Engineering a nanobody against a BrnT family toxin

BrnT family toxins are bacterial proteins, and the one considered here offers a nanobody a surface of mixed chemistry. A cluster of acidic side chains lies close to exposed aromatic and aliphatic residues, and a flexible, glycine-containing tail runs alongside them. A binder must therefore bury greasy surface without stranding charged or polar groups that would otherwise be satisfied by water. The binder is a nanobody, a single antibody domain that makes contact mainly through three loops, CDR1, CDR2 and CDR3. Throughout this text, structures and effects on binding are inferred by computation, not observed in experiments. Residues are numbered sequentially along each chain shown.

Target sequence: MKEIIFEWDENKNQLNKVKHRIDFEEAKTVFYDDDAILFDDPDHSLEEERFLILGITEHDKLCIVSHCYRGEDNIIRIISARKATKNETKTYIRFAGGGRL

Starting nanobody: QVQLVETGGGLVQAGGSLRLSCAASGRTSSISIIAWFRQAPGTEREFVALILSSGITLYADSVKGRFVISRDNDKNMAYLQMNSLKSEDTAIYYCGARTKAYYDSSGYLVADSYWGQGTQVTVSS

Predicted structure:
């Protein structure tokens, strides 16, 4: 079993902190939210499959974290992070009458 | 199956406080998220606050700093302490509970959700 490793471009981290008030150190804590939801990134580029994870950070923020996998899928590269929209918040907290989310 | 019952609603003056309770019964060990929603006439039900079994919380911007959600897992209770109430907080408040989401054998993301009957909160000026 391989240990999960997080990496990122530090220049992008600083830009993300300025733009979204979220740094990638906080963003990585979303991956430890047991209720987080993972789905494909519909806007990703052709050469690297990207994913979105929707979850709550250690600082009680519901965030979307764009990332990709590297190595033997044990390396998570964080690309960007932002606060969830109202619609994404509804997805995270959807209380349907059963079944699919 | 899980049943949720809200109590504690009522009439309160603006600036006042009220505490809502949500009692869960049935197969409560599967519950991961407990949340409060509210609905005013002519609007969609809106998110107020949630609390995970771990104690992590999330609040809507409109209530942050005024409302406090908590839970007591041993008693299967969740609470919403509402302070500094405003007329725009007037609504029916619903407790909701959800199991942890998982992918079923067909690849769909599923979870079970439950709602209480709601309790009216009215804030007068």
């Amino acid at each position: 079993m391989k240990e999960i490793i997080f990496e990122w471009d530090e220049n992008k981290n600083q830009l993300n902190k300025v733009k979204h008030r979220i740094d990638f150190e906080e963003a990585k804590t979303v991956f430890y939210d047991d209720d987080a939801i993972l789905f494909d990134d519909p806007d990703h580029s052709l050469e690297e499959e990207r994913f979105l994870i929707l979850g709550i950070t250690e600082h009680d923020k519901l965030c979307i974290v764009s990332h990709c996998y590297r190595g033997e899928d044990n390396i998570i590269r964080i690309i960007s992070a932002r606060k969830a929209t109202k619609n994404e918040t509804k997805t995270y907290i959807r209380f349907a009458g059963g079944g699919r989310l | 199956q899980v049943q949720l019952v809200e109590t504690g609603g009522g009439l309160v003056q603006a600036g006042g406080s009220l505490r809502l309770s949500c009692a869960a019964s049935g197969r409560t060990s599967s519950i991961s998220i407990i949340a409060w929603f509210r609905q005013a006439p002519g609007t969609e039900r809106e998110f107020v606050a949630l609390i995970l079994s771990s104690g992590i919380t999330l609040y809507a911007d409109s209530v942050k700093g005024r409302f406090v959600i908590s839970r007591d897992n041993d008693k299967n209770m969740a609470y919403l302490q509402m302070n500094s109430l405003k007329s725009e907080d007037t609504a029916i408040y619903y407790c909701g509970a959800r199991t942890k989401a998982y992918y079923d054998s067909s690849g769909y993301l599923v979870a079970d959700s439950y709602w209480g009957q709601g309790t009216q909160v009215t804030v007068s000026s």

In the starting model, the three loops divide the site. In CDR1, the binder's S32 hydrogen-bonds to the target's D35, while I33 and A35 lie against F95. In CDR2, L50 covers Y92 and I93, and I56 and L58 meet the target's I56 and L62. CDR3 contributes most: R98 hydrogen-bonds to the backbone of Y92, Y103 to that of L38, and S113 to that of A96. L109, V110 and A111 run along the tail, from G99 to L101. Framework residues F37, F47 and W115 complete the greasy contact with I93 and F95. This design is the first incumbent, against which mutants are compared until one replaces it.

The first mutant carries L109R, in CDR3. The leucine sits against the target's I37 and L101 and also pairs backbone to backbone with L101. The mutation is predicted to be harmful, and the incumbent stays. The model finds no reliable placement for the mutant, so there are no new contacts to read. A likely reason is that arginine brings a charge into a greasy contact that offers it no obvious partner.

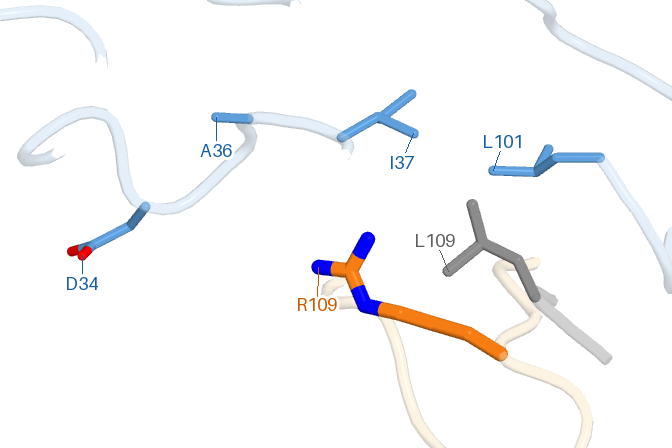
Close-up of L109R laid onto the earlier design's pose, with the old side chain gray, the new one orange, and target residues D34, A36, I37 and L101 blue. In every panel, a dashed line is a polar contact in that particular model; only those that persist from model to model count as bonds in the text.

The next mutation, A97Y, is also in CDR3, where the small alanine only grazes the target's F95. Tyrosine could in principle stack on that ring. The mutant is nevertheless predicted to bind more weakly than the incumbent, which is kept. Its pose is too uncertain to show what the tyrosine does; the much larger side chain may simply lack room.

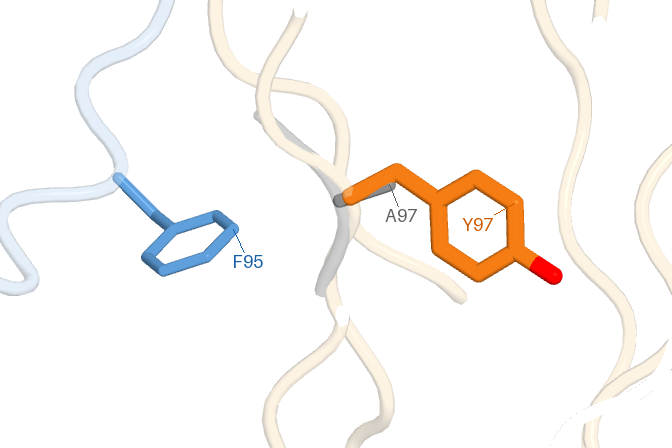
Close-up of A97Y laid onto the earlier design's pose, with target residue F95 drawn.

L50I exchanges one aliphatic side chain for another of the same size in CDR2. The binder's L50 rests on the target's Y92 and I93. Even this conservative mutation is predicted to be harmful, and L50 is retained. No trustworthy pose emerges, so the contacts cannot explain the result. Since greasiness and size are conserved, the inference is that the shape of the side chain matters here.

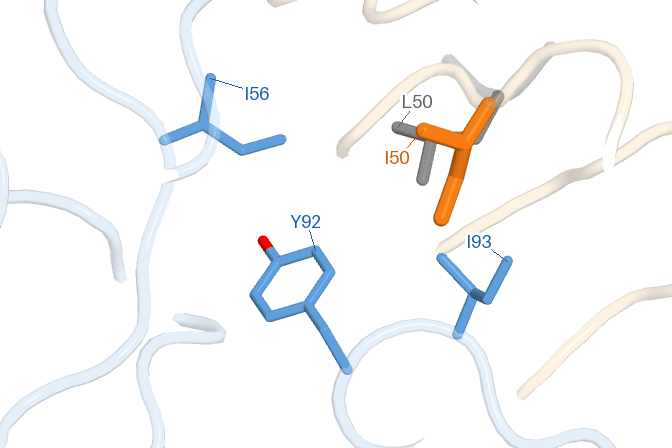
Close-up of L50I laid onto the earlier design's pose, with target residues I56, Y92 and I93 drawn.

V110T tests a similar-sized but more polar side chain in CDR3. The binder's V110 lies against G99 and R100 in the target's tail. The mutant is predicted to bind more weakly, and the incumbent is unchanged. Its modelled position is unreliable. Threonine's hydroxyl probably costs some greasy contact without finding a partner to repay it.

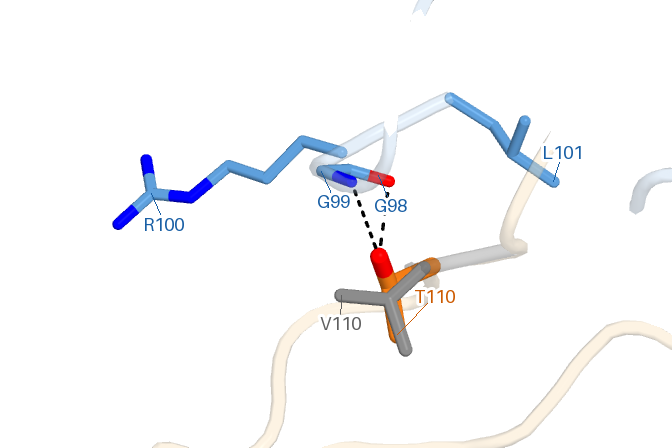
Close-up of V110T, with target residues G98, G99, R100 and L101 drawn.

L50Y returns to the CDR2 leucine that covers the target's Y92 and I93, this time with a large aromatic side chain. It too is predicted to be harmful, so leucine remains in the incumbent. Once more the model commits to no clear placement. Tyrosine is bulkier than leucine and carries a hydroxyl, and either feature could disturb a contact that already seems sensitive to shape.

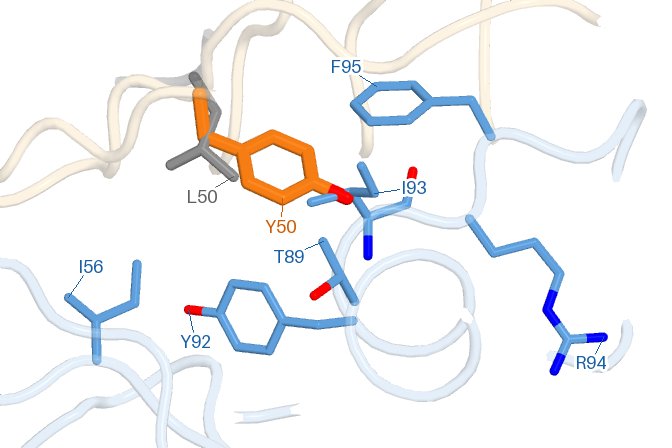
Close-up of L50Y laid onto the earlier design's pose, with target residues I56, T89, Y92, I93, R94 and F95 drawn.

R98L removes a charge from CDR3. The binder's R98 does two jobs: its side chain hydrogen-bonds to the backbone of the target's Y92 and also lies along F95. The mutant is predicted to bind more weakly and is set aside. With no dependable pose, its contacts are unknown, but leucine cannot form the side-chain hydrogen bond that arginine supplies.

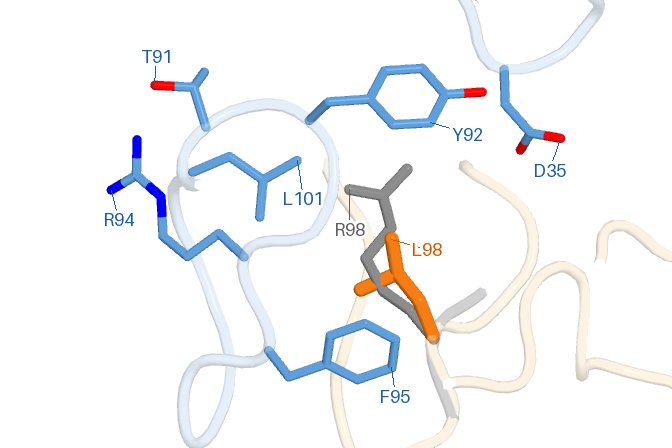
Close-up of R98L laid onto the earlier design's pose, with target residues D35, T91, Y92, R94, F95 and L101 drawn.

R98W places a broad aromatic side chain at the same position, where arginine bonds to the backbone of Y92 and covers F95. This substitution is likewise predicted to be harmful, and R98 stays. The mutant has no well-defined pose. Leucine and tryptophan differ greatly in size, yet both lack arginine's positive charge and combination of polar and greasy contact, which may be what the site rewards.

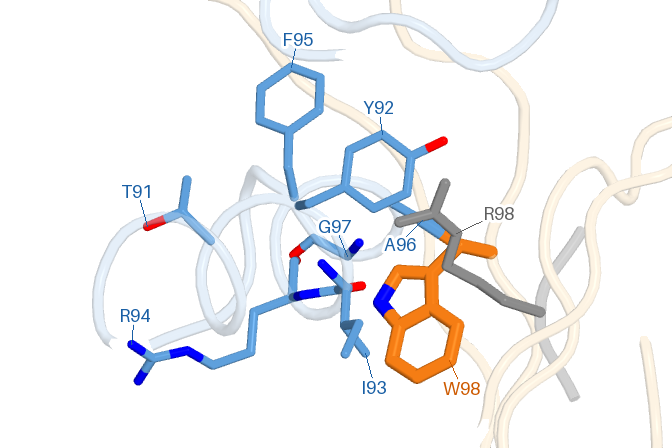
Close-up of R98W, with target residues T91, Y92, I93, R94, F95, A96 and G97 drawn.

T57N swaps one polar side chain for another in CDR2. The binder's T57 makes only light contact with the target's I56 and D60. The mutant is predicted to bind more weakly, so the incumbent holds. Its placement is not resolved with confidence, and so slight an original contact does not explain the loss. One possibility is that asparagine, the more polar residue, is less at ease beside I56.

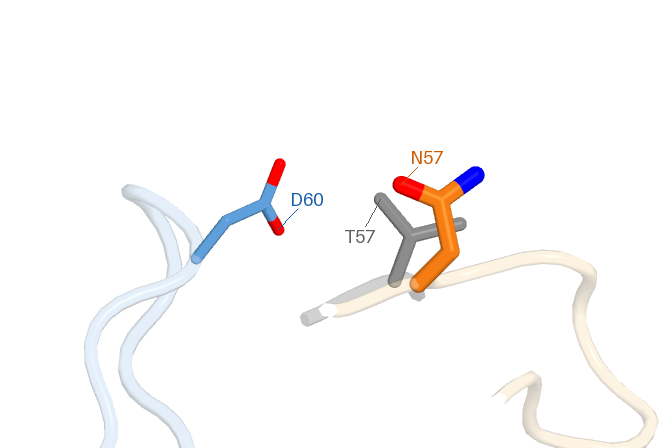
Close-up of T57N, with target residue D60 drawn.

L52N also lies in CDR2. The binder's L52 is a greasy side chain in mostly polar company, lightly brushing the target's D33, D35, I56 and Y92. The mutant is predicted to bind far more tightly, and N52 is carried forward in a new incumbent. The asparagine hydrogen-bonds to D33 and Y92 and lies against D35. Nearby, I33 gains contact with Y92, while S53 bonds to D35 through both its backbone and its side chain. A polar side chain probably suits these polar neighbors better than leucine does.

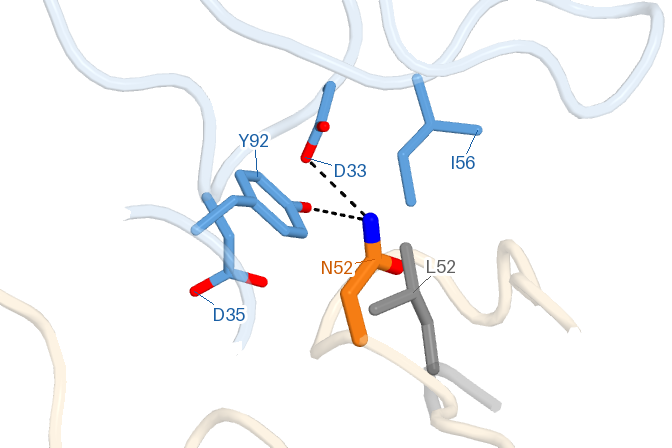
Close-up of L52N, with target residues D33, D35, I56 and Y92 drawn.

S54R brings a positive charge to the same loop, near the target's acids. In the incumbent, the side chain of S54 hydrogen-bonds both to D34's side chain and to its backbone. The mutant is predicted to be harmful, and S54 is kept. The arginine turns to Y32 instead, lying against it and bonding to its backbone, while N52 loses its hydrogen bond to Y92. The likely cost is the exchange of well-matched polar contacts with D34 for others that do not make up for them.

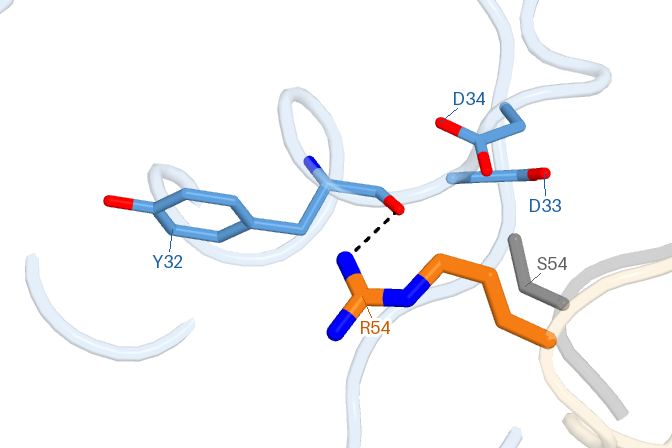
Close-up of S54R, with target residues Y32, D33 and D34 drawn.

A101F enlarges a small CDR3 residue. The binder's A101 touches the target's L101 only lightly, and phenylalanine could offer that leucine a wider greasy face. Instead, the mutant is predicted to bind far more weakly, leaving the incumbent in place. The model gives no secure pose from which to read contacts. As with A97Y, the added bulk may not fit.

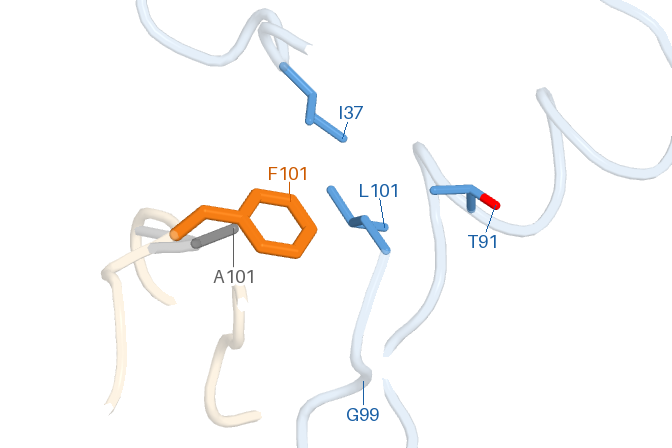
Close-up of A101F, with target residues I37, T91, G99 and L101 drawn.

S113H replaces another small CDR3 side chain. The binder's S113 sits against the target's F95 and hydrogen-bonds to the backbone of A96. The mutation is predicted to be severely harmful, and S113 remains. The histidine moves to G98, and I33, A35 and F37 all lose contact with F95. R98 gains a salt bridge with D35 and contact with A96, but these do not compensate. The larger ring apparently disturbs the greasy cluster around F95.

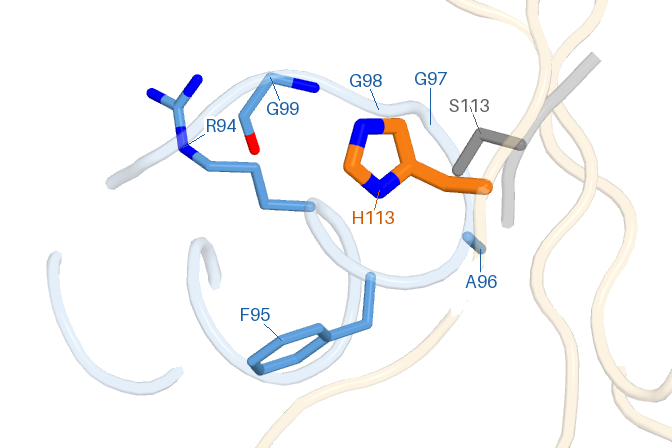
Close-up of S113H, with target residues R94, F95, A96, G97, G98 and G99 drawn.

S53R again places arginine in CDR2, one position before S54. In the incumbent, S53 bonds to the target's D35 through both backbone and side chain. The mutant is predicted to be helpful, and R53 joins N52 in the new incumbent. The contacts do not readily account for this: the arginine holds no steady contact, N52 shifts its hydrogen bond from Y92 to D35, and I33 leaves Y92. A positive charge close to D34 and D35 may favor binding even without a fixed partner.

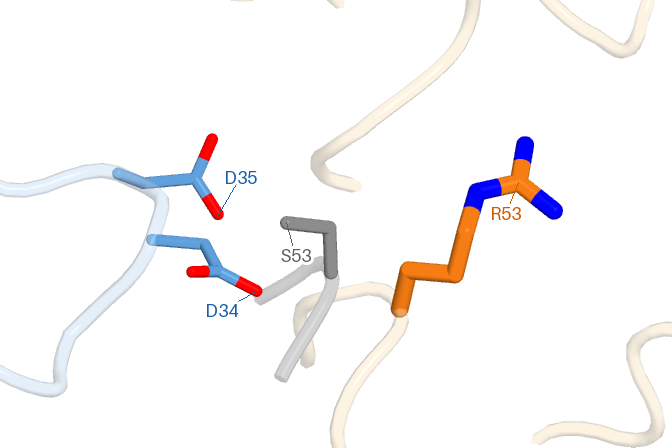
Close-up of S53R, with target residues D34 and D35 drawn.

K100E reverses a charge in CDR3. The binder's K100 makes only slight contact with the target's D34 and D35. The mutant is predicted to bind far more weakly, and the lysine is kept. The glutamate makes no lasting contact; I33 exchanges F95 for Y92, L58 leaves the target's I56, and R98 loses a hydrogen bond to the backbone of R94, although F37 gains I93. Repulsion between like charges is the plainest explanation.

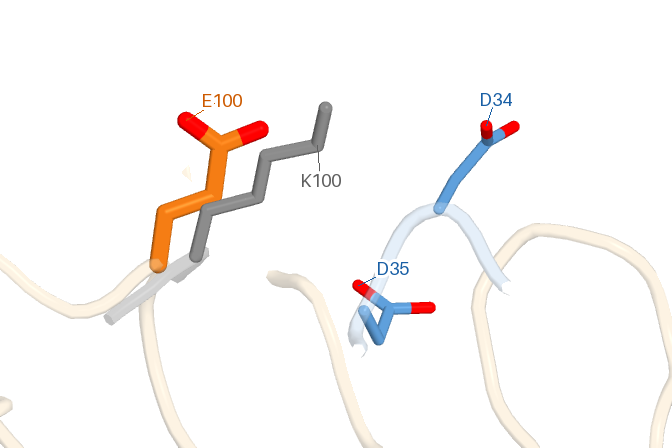
Close-up of K100E, with target residues D34 and D35 drawn.

K100V removes the charge at that position without reversing it, again beside D34 and D35. This mutant is also predicted to be markedly harmful, and the incumbent stands. No reliable pose is available. Because the neutral valine fares badly as well as the acidic glutamate, the positive charge itself seems to matter, however light the lysine's visible contact.

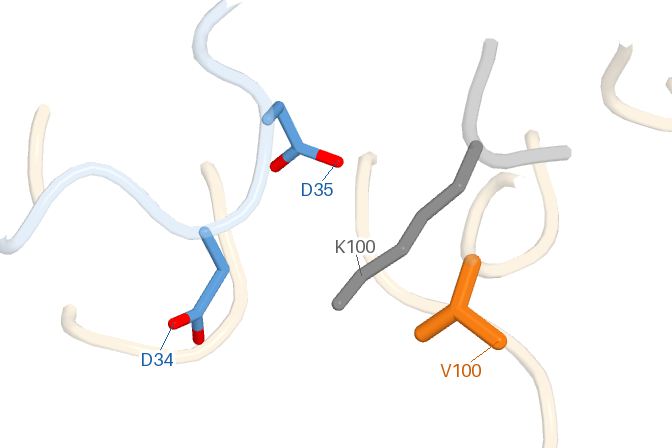
Close-up of K100V, with target residues D34 and D35 drawn.

L50D puts an acid in place of the CDR2 leucine that rests on the target's Y92 and I93. It is predicted to bind far more weakly, and L50 is retained. The model cannot place the mutant with confidence. A charged side chain is a poor match for I93, and it would add negative charge to a region already rich in acids.

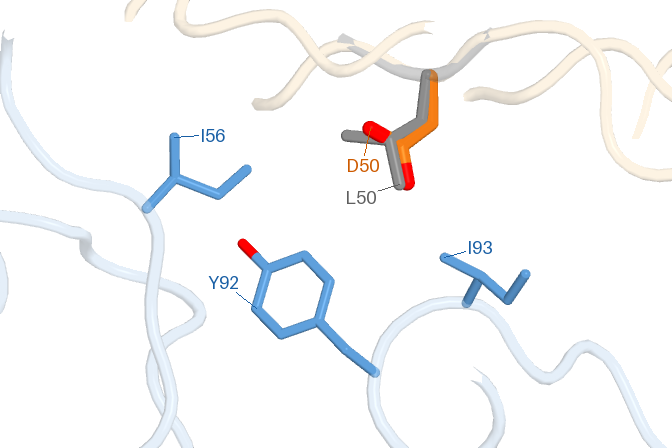
Close-up of L50D laid onto the earlier design's pose, with target residues I56, Y92 and I93 drawn.

I56R replaces a greasy CDR2 residue with a long, charged one. The binder's I56 lies against D33 and the target's own I56. The mutant is predicted to bind more tightly, and R56 joins N52 and R53 in the incumbent. The arginine hydrogen-bonds to the backbone of T29 and I56 and lies along I56, T57 and E58. N52 regains its bond to Y92 and loses the one to D35, which R53 now reaches through its backbone; I33 meets Y92 again. Hydrogen bonds from S54 to D34 and from W115 to the backbone of F95 disappear. Arginine's reach and its positive charge near acidic residues plausibly outweigh those losses.

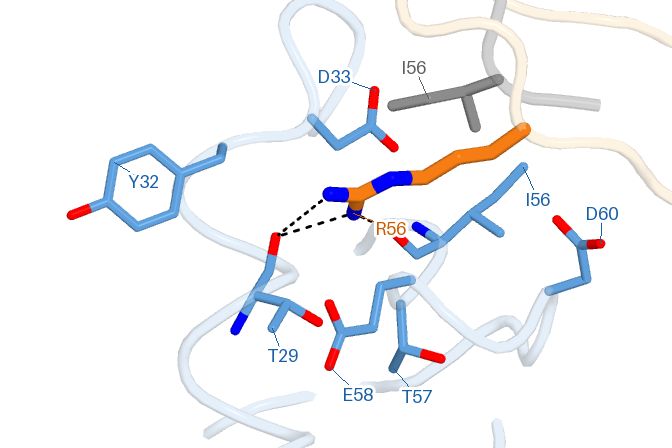
Close-up of I56R, with target residues T29, Y32, D33, I56, T57, E58 and D60 drawn.

G96A adds a single methyl group in CDR3, where the binder's G96 just reaches the target's F95. The mutation is predicted to be harmless, with no clear change in binding, and the incumbent keeps its glycine. The alanine does settle against F95, but so small a gain in greasy contact seems to count for little.

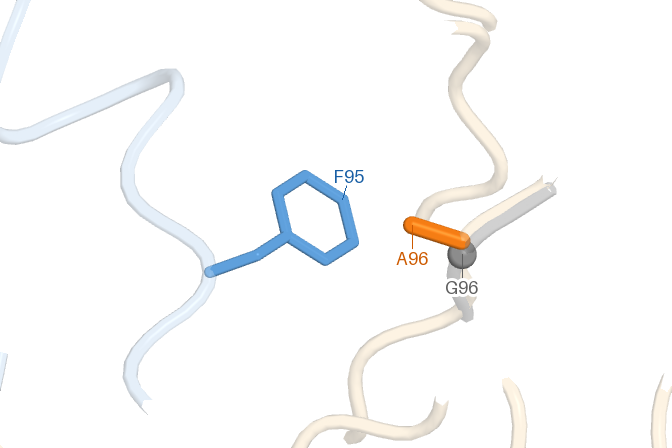
Close-up of G96A, with target residue F95 drawn.

N52H tests a ring at the position where asparagine hydrogen-bonds to D33 and Y92 and lies against D35. The mutant is predicted to bind more weakly, and N52 stays. Histidine keeps both hydrogen bonds but rests on the target's I56 instead of D35. R98 gains a salt bridge with D35, while I33 loses Y92, R53 its backbone bond to D35, and S54 its bond to the backbone of Y32. The larger ring probably upsets the neighboring contacts.

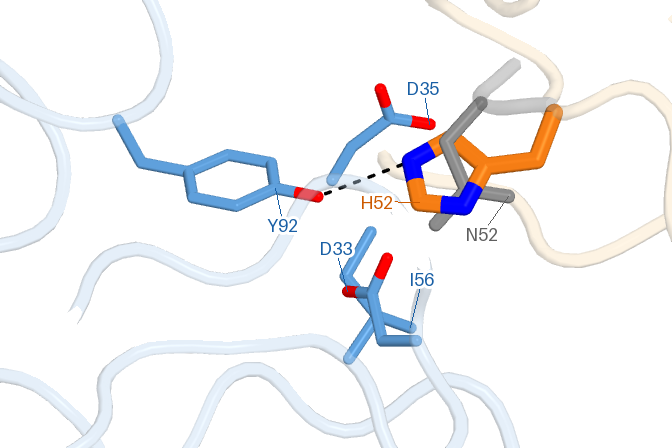
Close-up of N52H, with target residues D33, D35, I56 and Y92 drawn.

The best design overall is therefore the incumbent carrying L52N, S53R and I56R, all in CDR2. It is predicted to bind far more tightly than the starting nanobody, and its modelled interface is well defined.

Final nanobody: QVQLVETGGGLVQAGGSLRLSCAASGRTSSISIIAWFRQAPGTEREFVALINRSGRTLYADSVKGRFVISRDNDKNMAYLQMNSLKSEDTAIYYCGARTKAYYDSSGYLVADSYWGQGTQVTVSS

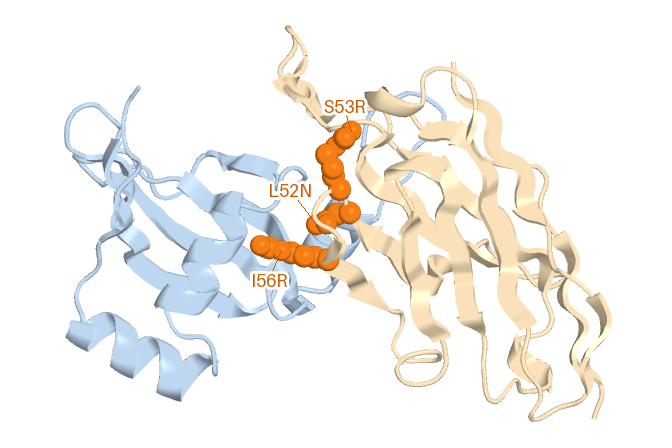
The whole final complex, with the target pale blue, the binder pale orange, and the side chains that differ from the start shown as orange spheres.

Taken together, the predictions favor a binder that treats this site as two neighboring surfaces. Around the target's Y92, I93 and F95, they favor close-fitting greasy contact. Leucine at binder position 50 is preferred to isoleucine, tyrosine and aspartate, so both greasiness and shape appear to matter. R98 is preferred to leucine and tryptophan, consistent with a need for its hydrogen bonds as well as its contact with F95. Small residues are favored at positions 97, 101 and 113, where the larger side chains tried are all predicted to be harmful; at position 96, glycine and alanine are about equal. Along the tail, L109 and V110 are preferred to the more polar replacements tested.

Beside the acids D33, D34 and D35, the predictions favor polar or positively charged side chains, each in its proper place. Asparagine at position 52 is preferred to both leucine and histidine, which suggests a compact polar group. Lysine at position 100 should keep its charge, and arginine is favored at positions 53 and 56, although the benefit at 53 is not explained by its contacts. Positive charge is no universal remedy: at position 54, serine is preferred to arginine. What to avoid, then, is negative charge facing the acids, bulk where CDR3 is tightly fitted, and polar or charged groups set against the greasy patches without a partner. Most of these lessons rest on one or a few substitutions, and several of the unfavorable mutants have no reliable pose, so the reasons remain more tentative than the predicted preferences themselves.